The surface that this binder covered, on an AAA-ATPase-like domain-containing protein from Thermaurantimonas aggregans, was a largely hydrophobic stretch of β-sheet with an available edge strand, bordered by a helix and several loops bearing charged and aromatic side chains. The binder was a 63-residue minibinder. All structures and all effects on binding described here were computed, not measured.

Target sequence: MPWSTSSGAEETSSKASSSTTNRTFRSIPVIKIPFASISYREISLSTALNDELDRIAHSYGHSLAGQSLSVKFGELIKVLHTASGQKVVVLIDEYDKPLIDYLDKDSLPCARQNRSVLKSFYSVLKNADPNLKLVFITILNCFIY

Starting binder sequence: QEEEEEKEKAESLAIVRRFAREMSREKGRPIHGFARIRGRVYAMLFVNNEMRVREVDDPLDDQ

In silico complex, binder last:
Amino acid sequence: MPWSTSSGAEETSSKASSSTTNRTFRSIPVIKIPFASISYREISLSTALNDELDRIAHSYGHSLAGQSLSVKFGELIKVLHTASGQKVVVLIDEYDKPLIDYLDKDSLPCARQNRSVLKSFYSVLKNADPNLKLVFITILNCFIY
Amino acid sequence: QEEEEEKEKAESLAIVRRFAREMSREKGRPIHGFARIRGRVYAMLFVNNEMRVREVDDPLDDQ
Repeated sequence: MPWSTSSGAEETSSKASSSTTNRTFRSIPVIKIPFASISYREISLSTALNDELDRIAHSYGHSLAGQSLSVKFGELIKVLHTASGQKVVVLIDEYDKPLIDYLDKDSLPCARQNRSVLKSFYSVLKNADPNLKLVFITILNCFIY
Repeated sequence: QEEEEEKEKAESLAIVRRFAREMSREKGRPIHGFARIRGRVYAMLFVNNEMRVREVDDPLDDQ
């Protein structure tokens, strides 16, 4: 039966309240996306960004429930704002690297695909403006923009 | 009214310049890019060994 449901094996999860978190800290939560350091060439850009968002969330003690990259990114911003009580700083380093890497003629479809992913990623930042203190984006080639 | 808007913009420019300087020091080189604060976009360029920041239309918005 290819989709028979398994039952009785699910863990009952207790709802751990975050009310015991240290709420007196003054550090601003930071989401840093270093494009030079993520594995978008070995796996897709979308998968690499997905993994990086999960890693960042984990470093702050959270897990993301979102089913898509855009939903996960928005979820991360909101969770960090709520947990810290402070608006989030987003630092994106070398935003255009996944485009610049694929500018030769044989790689243009990859560049177009990556542009679509980056555009969706940026749209999340525009929509999350109330939760953000600063979005800071560096680029490698100012002539592209 | 106008004083409040000017003060807010001056604060945003100061924040952008500070982060740009910190990032440039961390990377050991000049940086270029964009910042977004409260829906406004600022371009950052290193010209003649000096960081320049000014408000621009969002260059990443595909309208």

In the starting model, the binder's first helix laid F19, A20 and M23 over the sheet, converging on target F136. Its first strand ran alongside the target's edge strand, with backbone hydrogen bonds from H32, F34 and R36 to target I139, I137 and V135, respectively. Its C-terminal loop reached the target helix at Y122 and K126. Each trial mutated the best binder so far, the parent sequence, and was compared with it.

In the first trial, K27Y made the design a poorer predicted binder than the parent sequence. K27, on the binder's helix, had formed salt bridges with target D93 and E94. The tyrosine hydrogen-bonded to D93 and packed against it, and binder I31 picked up a contact with target T138, but both salt bridges were gone. A neutral ring was probably a poor substitute for a flexible cation beside two carboxylates, and K27 stayed.

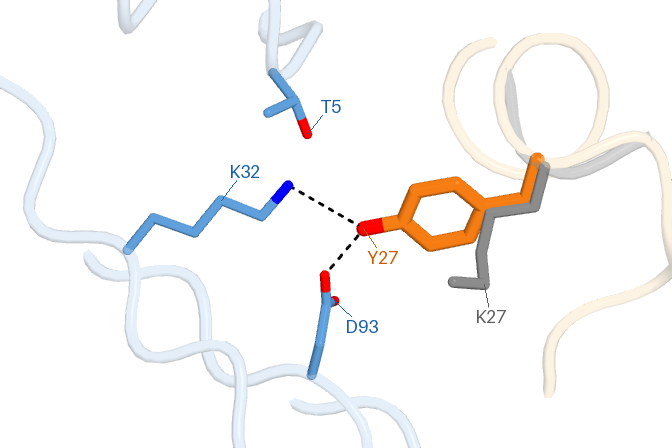
K27Y near target T5, K32 and D93, with the old side chain in gray, the new one in orange and target residues in blue. Here and below, any dashes link polar atoms that lie close in one sampled model; the text counts only contacts that most of the models share.

Introducing A20F+A35F+L60D decreased the predicted affinity. In the helix, F20 extended the alanine's contact with target F136 to T138, while on the strand F35 packed against target L134 and F136, which A35 had only grazed. In the tail, L60 had rested against target Y95, Y122 and Y145; the aspartate kept only Y122 and added a salt bridge to target K126. The pose shifted, bringing binder E11 to target K133 and binder I15 and V16 onto target L134. Meanwhile binder F19 left L134, and binder I31 and M44 left F136. Crowding by two new rings and the loss of the leucine's packing were both plausible causes, but this trial could not separate them. All three mutations were dropped.

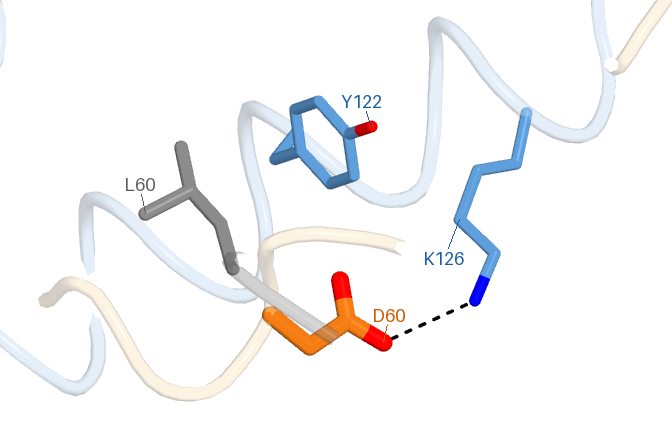
L60D with target Y122 and K126.

Predicted binding after D62N remained comparable. This tail aspartate had only brushed target R115 and K119, and the asparagine made no persistent contact. Its charge apparently contributed little at that distance, and the parent sequence was kept.

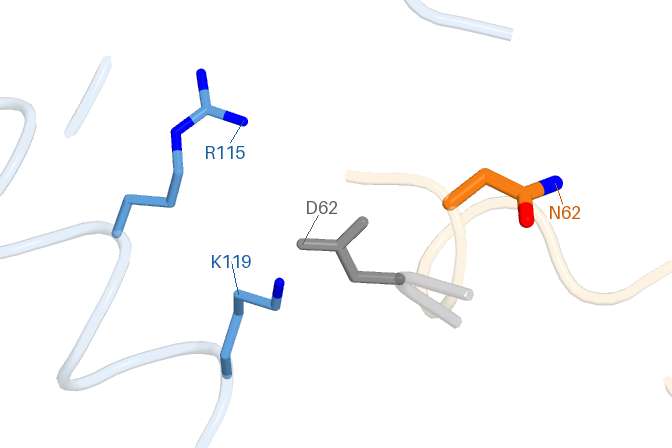
D62N with target R115 and K119.

When introduced into the binder's first strand, I31E impaired predicted binding. The isoleucine had packed against target F136. The glutamate gave up that contact, lay against target T138 and brought its negative charge close to target D93. Either the lost hydrophobic contact or the repulsion could have been responsible, and the mutation was discarded.

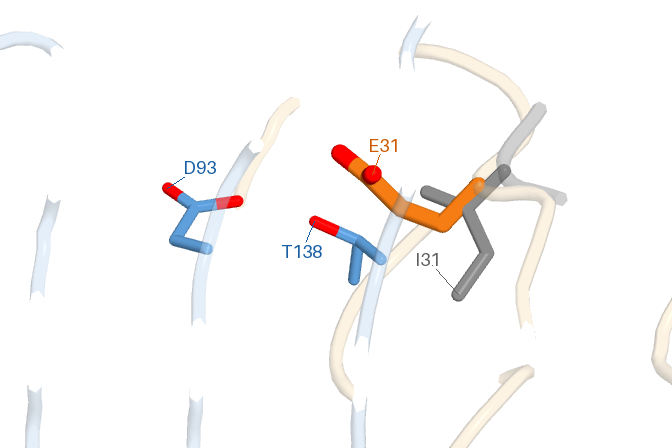
I31E with target D93 and T138.

E26A was evaluated next, and the prediction was neutral. Although it sat in the helix right beside K27, neither the glutamate nor the alanine engaged the target consistently, so there was little to lose by shortening it. The parent sequence stood.

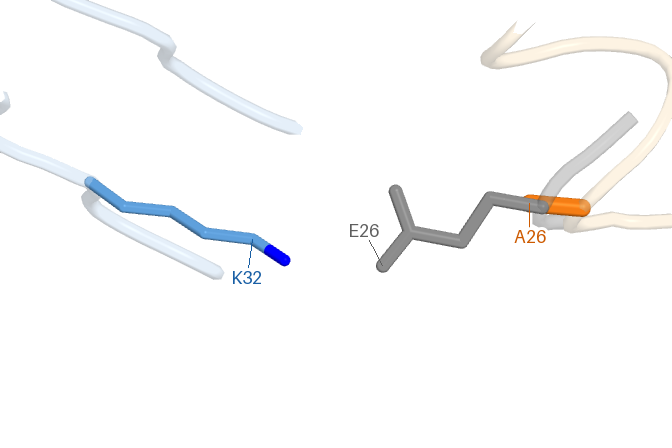
E26A with target K32.

Relative to the parent sequence, P59R gave an equivalent binder in the calculation. The tail proline had just skimmed target Y145, and the arginine found no lasting partner. Around it, binder R36 and D61 gained packing against target Y122 and binder D58 formed a salt bridge with target K126, while binder L60 lost target Y95. The tail seemed able to trade contacts at no net cost, and P59 was retained.

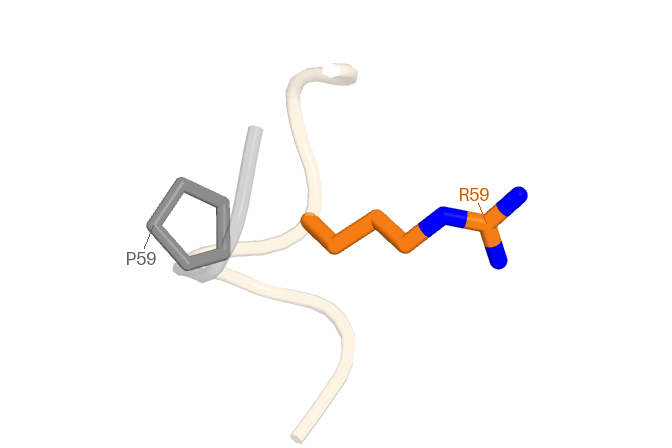
P59R, with no target residue near enough to be drawn.

Introducing E26F left the predicted affinity unchanged. The phenylalanine, like the glutamate it replaced, had no stable contact with the target. With acidic, small and aromatic side chains all faring alike, this helix position appeared to lie outside the working interface. The mutation was not kept.

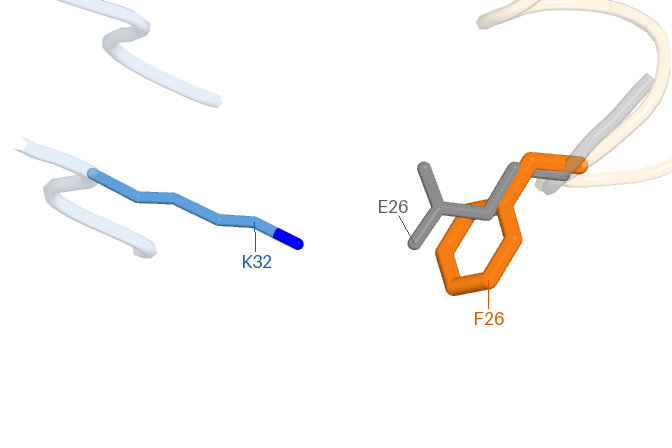
E26F with target K32.

Computed binding after I31S deteriorated. The serine touched target T138 but, like the earlier glutamate, lost the isoleucine's packing on target F136. Because serine is uncharged, repulsion from target D93 could not explain both results. The simpler inference was that this parent sequence needed hydrophobic bulk at that strand position to cover F136, and I31 stayed.

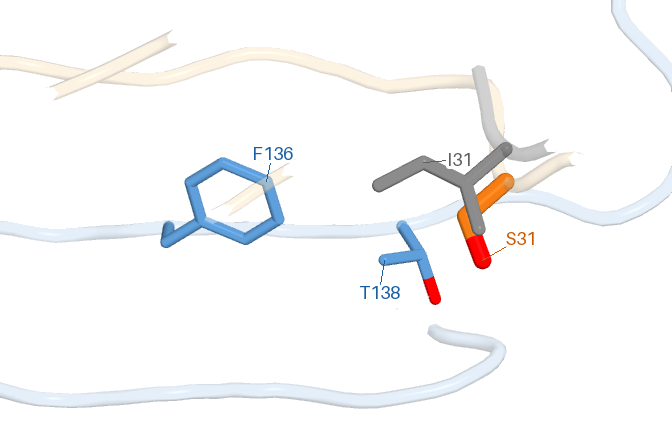
I31S with target F136 and T138.

When placed in the tail, D61S had no appreciable effect on predicted binding. The aspartate's salt bridge with target K126 became a hydrogen bond from the serine to the same lysine. A neutral polar partner seemed sufficient there, perhaps because water weakens charge pairs at the rim of an interface. The parent sequence was unchanged.

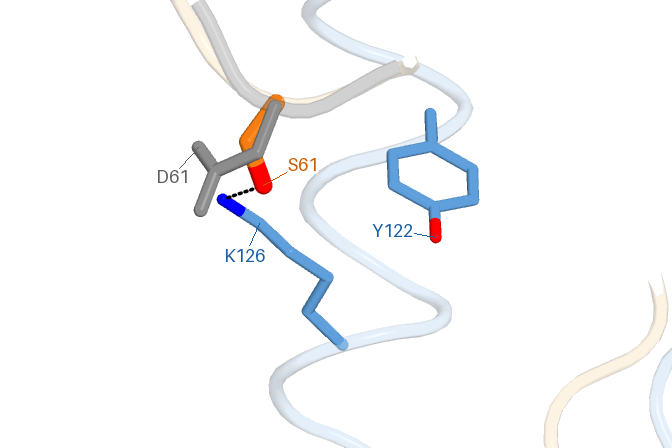
D61S with target Y122 and K126.

The prediction for G33F was favorable. The glycine, in the binder's first strand, had made only glancing contact with target I137, T138 and I139, whereas the phenylalanine packed against target F136 and T138. Side chains alternate faces along a β-strand, so position 33 pointed the same way as I31, and the ring probably filled space that glycine had left empty. Phenylalanine is also better suited than glycine to a strand.

The surrounding contacts adjusted. Binder E11 formed a salt bridge with target K133, and binder I15 settled against target K133 and L134. Binder F19 lost target L134, binder R29 lost its salt bridge to target E94, and I31 no longer packed on F136, a role that F33 seemed to have taken over. The G33F variant became the parent sequence.

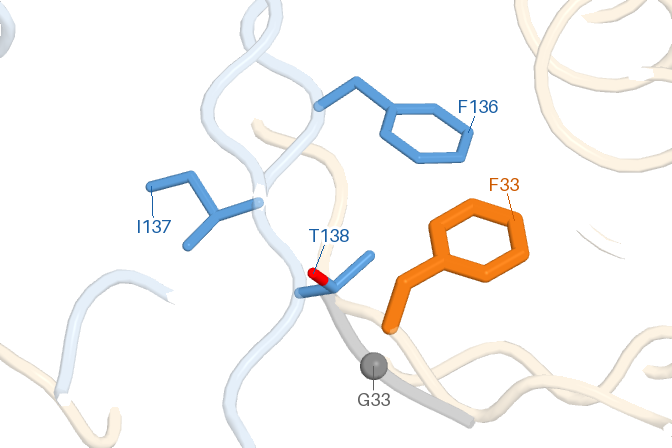
G33F with target F136, I137 and T138.

Compared with this new parent sequence, Q1G yielded an equivalent predicted binder. Neither residue at the binder's N-terminus held a contact with the target, which fitted the lack of effect. Q1 was kept.

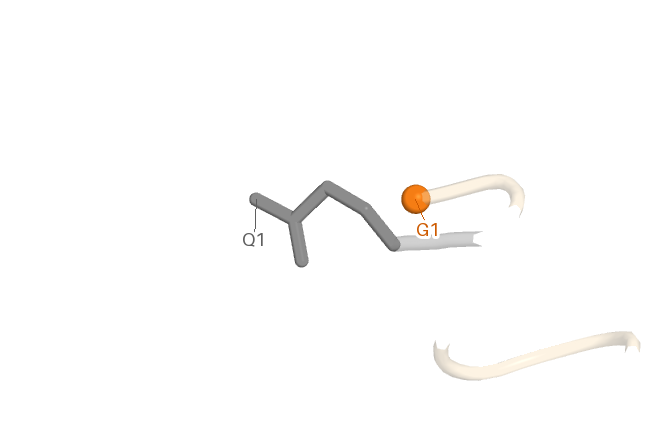
Q1G, with no target residue close enough to be shown.

Introducing E11P+S12T+F34L left the computed affinity about where it was. In the helix, the proline removed E11's salt bridge with target K133, while T12, like the serine, only grazed target K133 and L134. On the strand, L34 preserved the backbone hydrogen bond with target I137 and the packing on I139, but lost the phenylalanine's contact with target Y145. Target L134 gained a contact from binder I37 and lost one from binder I15. The effects may each have been small or may have cancelled, and none of the three mutations was carried forward from this trial.

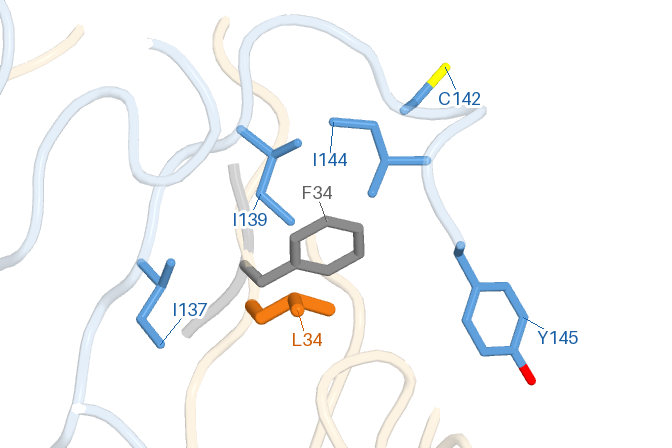
F34L with target I137, I139, C142, I144 and Y145.

Predicted binding after L13A stayed comparable. Neither leucine nor alanine at this helix position made a sustained contact with the target, so the leucine's bulk apparently added nothing to the interface. The parent sequence remained as it was.

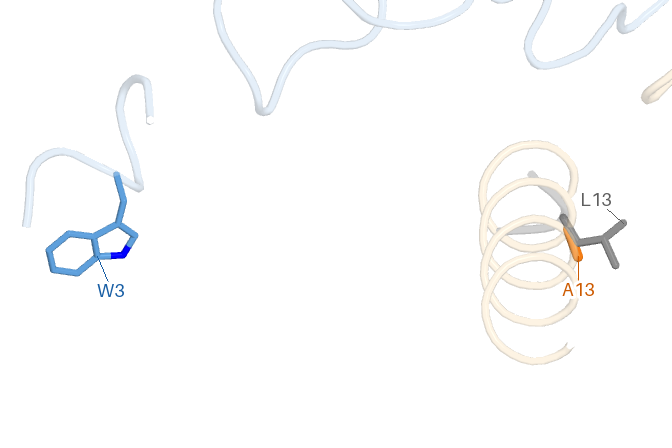
L13A with target W3.

When introduced together, H32R+F34L+M44V improved predicted binding. On the first strand, H32 had by now been only brushing target T138, and the arginine made similarly light contact with T138 and C142. L34 kept the backbone hydrogen bond with target I137 and this time packed on both I139 and Y145, as the phenylalanine had. Position 44, on the second strand, had no persistent target contact as either methionine or valine, although valine generally favors strands. Elsewhere, binder P59 gained packing against target I144. These modest changes did not clearly explain the gain, and since F34L had previously appeared only in a neutral combination, no single mutation could be credited. All three entered the parent sequence.

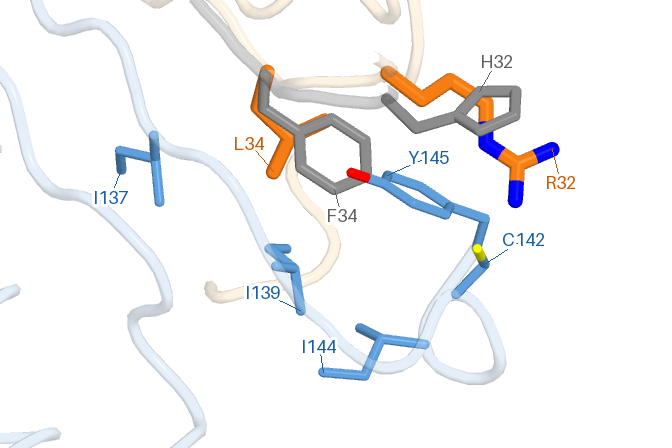
F34L and H32R with target I137, I139, C142, I144 and Y145.

V16A was assessed in that background, and the prediction was favorable. Valine and alanine at this helix position both packed against target L134 and F136. With the smaller residue, binder F19 gained a contact with target V30 and binder I37 one with target L134, while binder E11 stopped packing on target K133 and binder D62 lost a salt bridge to target K119. Alanine suits a helix better than β-branched valine does, and it may also have let the helix sit more comfortably on the sheet. V16A was carried forward.

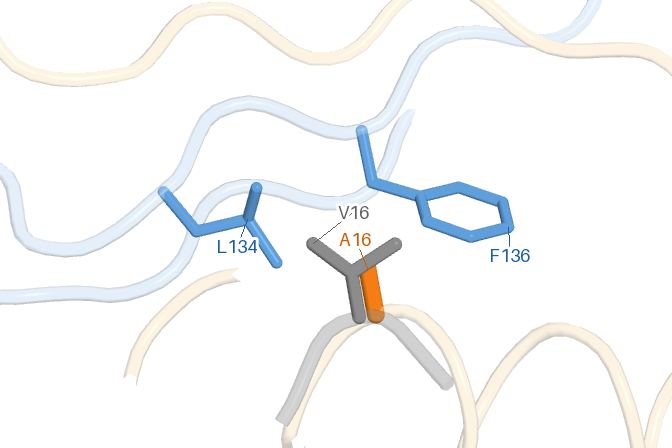
V16A with target L134 and F136.

Relative to the updated parent sequence, Q63D produced a binder of equivalent predicted affinity. The C-terminal glutamine had lightly touched target R115 and K119, and the aspartate only brushed K119. Despite the complementary charge, no salt bridge formed, perhaps because the chain end was mobile. Q63 was retained.

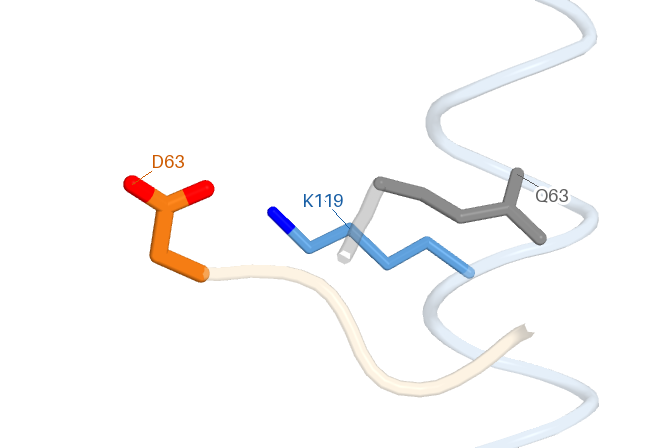
Q63D with target K119.

The best design overall therefore carried V16A+H32R+G33F+F34L+M44V. It was predicted to bind far better than the starting design, and its interface was modelled with confidence.

Final binder sequence: QEEEEEKEKAESLAIARRFAREMSREKGRPIRFLARIRGRVYAVLFVNNEMRVREVDDPLDDQ

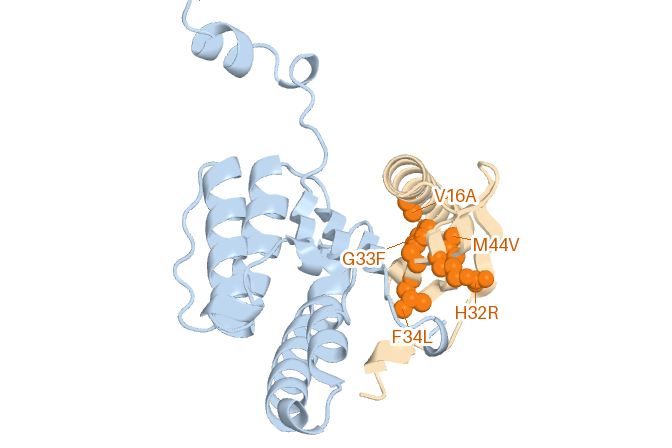
The whole final complex, with the target in pale blue, the binder in pale orange and the side chains that differ from the start as orange spheres.

Taken together, the predictions favored a binder that closely covered the hydrophobic patch around target F136. In the final model, binder A16, F19, A20, M23 and F33 all met that ring, with F19 also reaching target V30, V89 and L91, and binder I15, A16 and I37 covering target L134. Side-chain size had to match the location: an aromatic ring was preferred to glycine at strand position 33, but alanine to valine at helix position 16. Polar replacements for I31 were disfavored, though they were tested only before F33 was present. Beside the patch, binder L34 and R36 paired through their backbones with target I137 and V135, and either leucine or phenylalanine at position 34 could cover target I139 and Y145.

At the rim, the predictions favored keeping the positive charge of binder K27 opposite target D93 and E94. In the tail, binder D58 hydrogen-bonded to target Y122, L60 lay among target Y95, Y122, I137 and I139, and either aspartate or serine at position 61 served target K126. Extra rings at binder positions 20 and 35 together with an acid at 60 were a combination to avoid, while the single mutations at positions 1, 13, 26, 59, 62 and 63 made little predicted difference.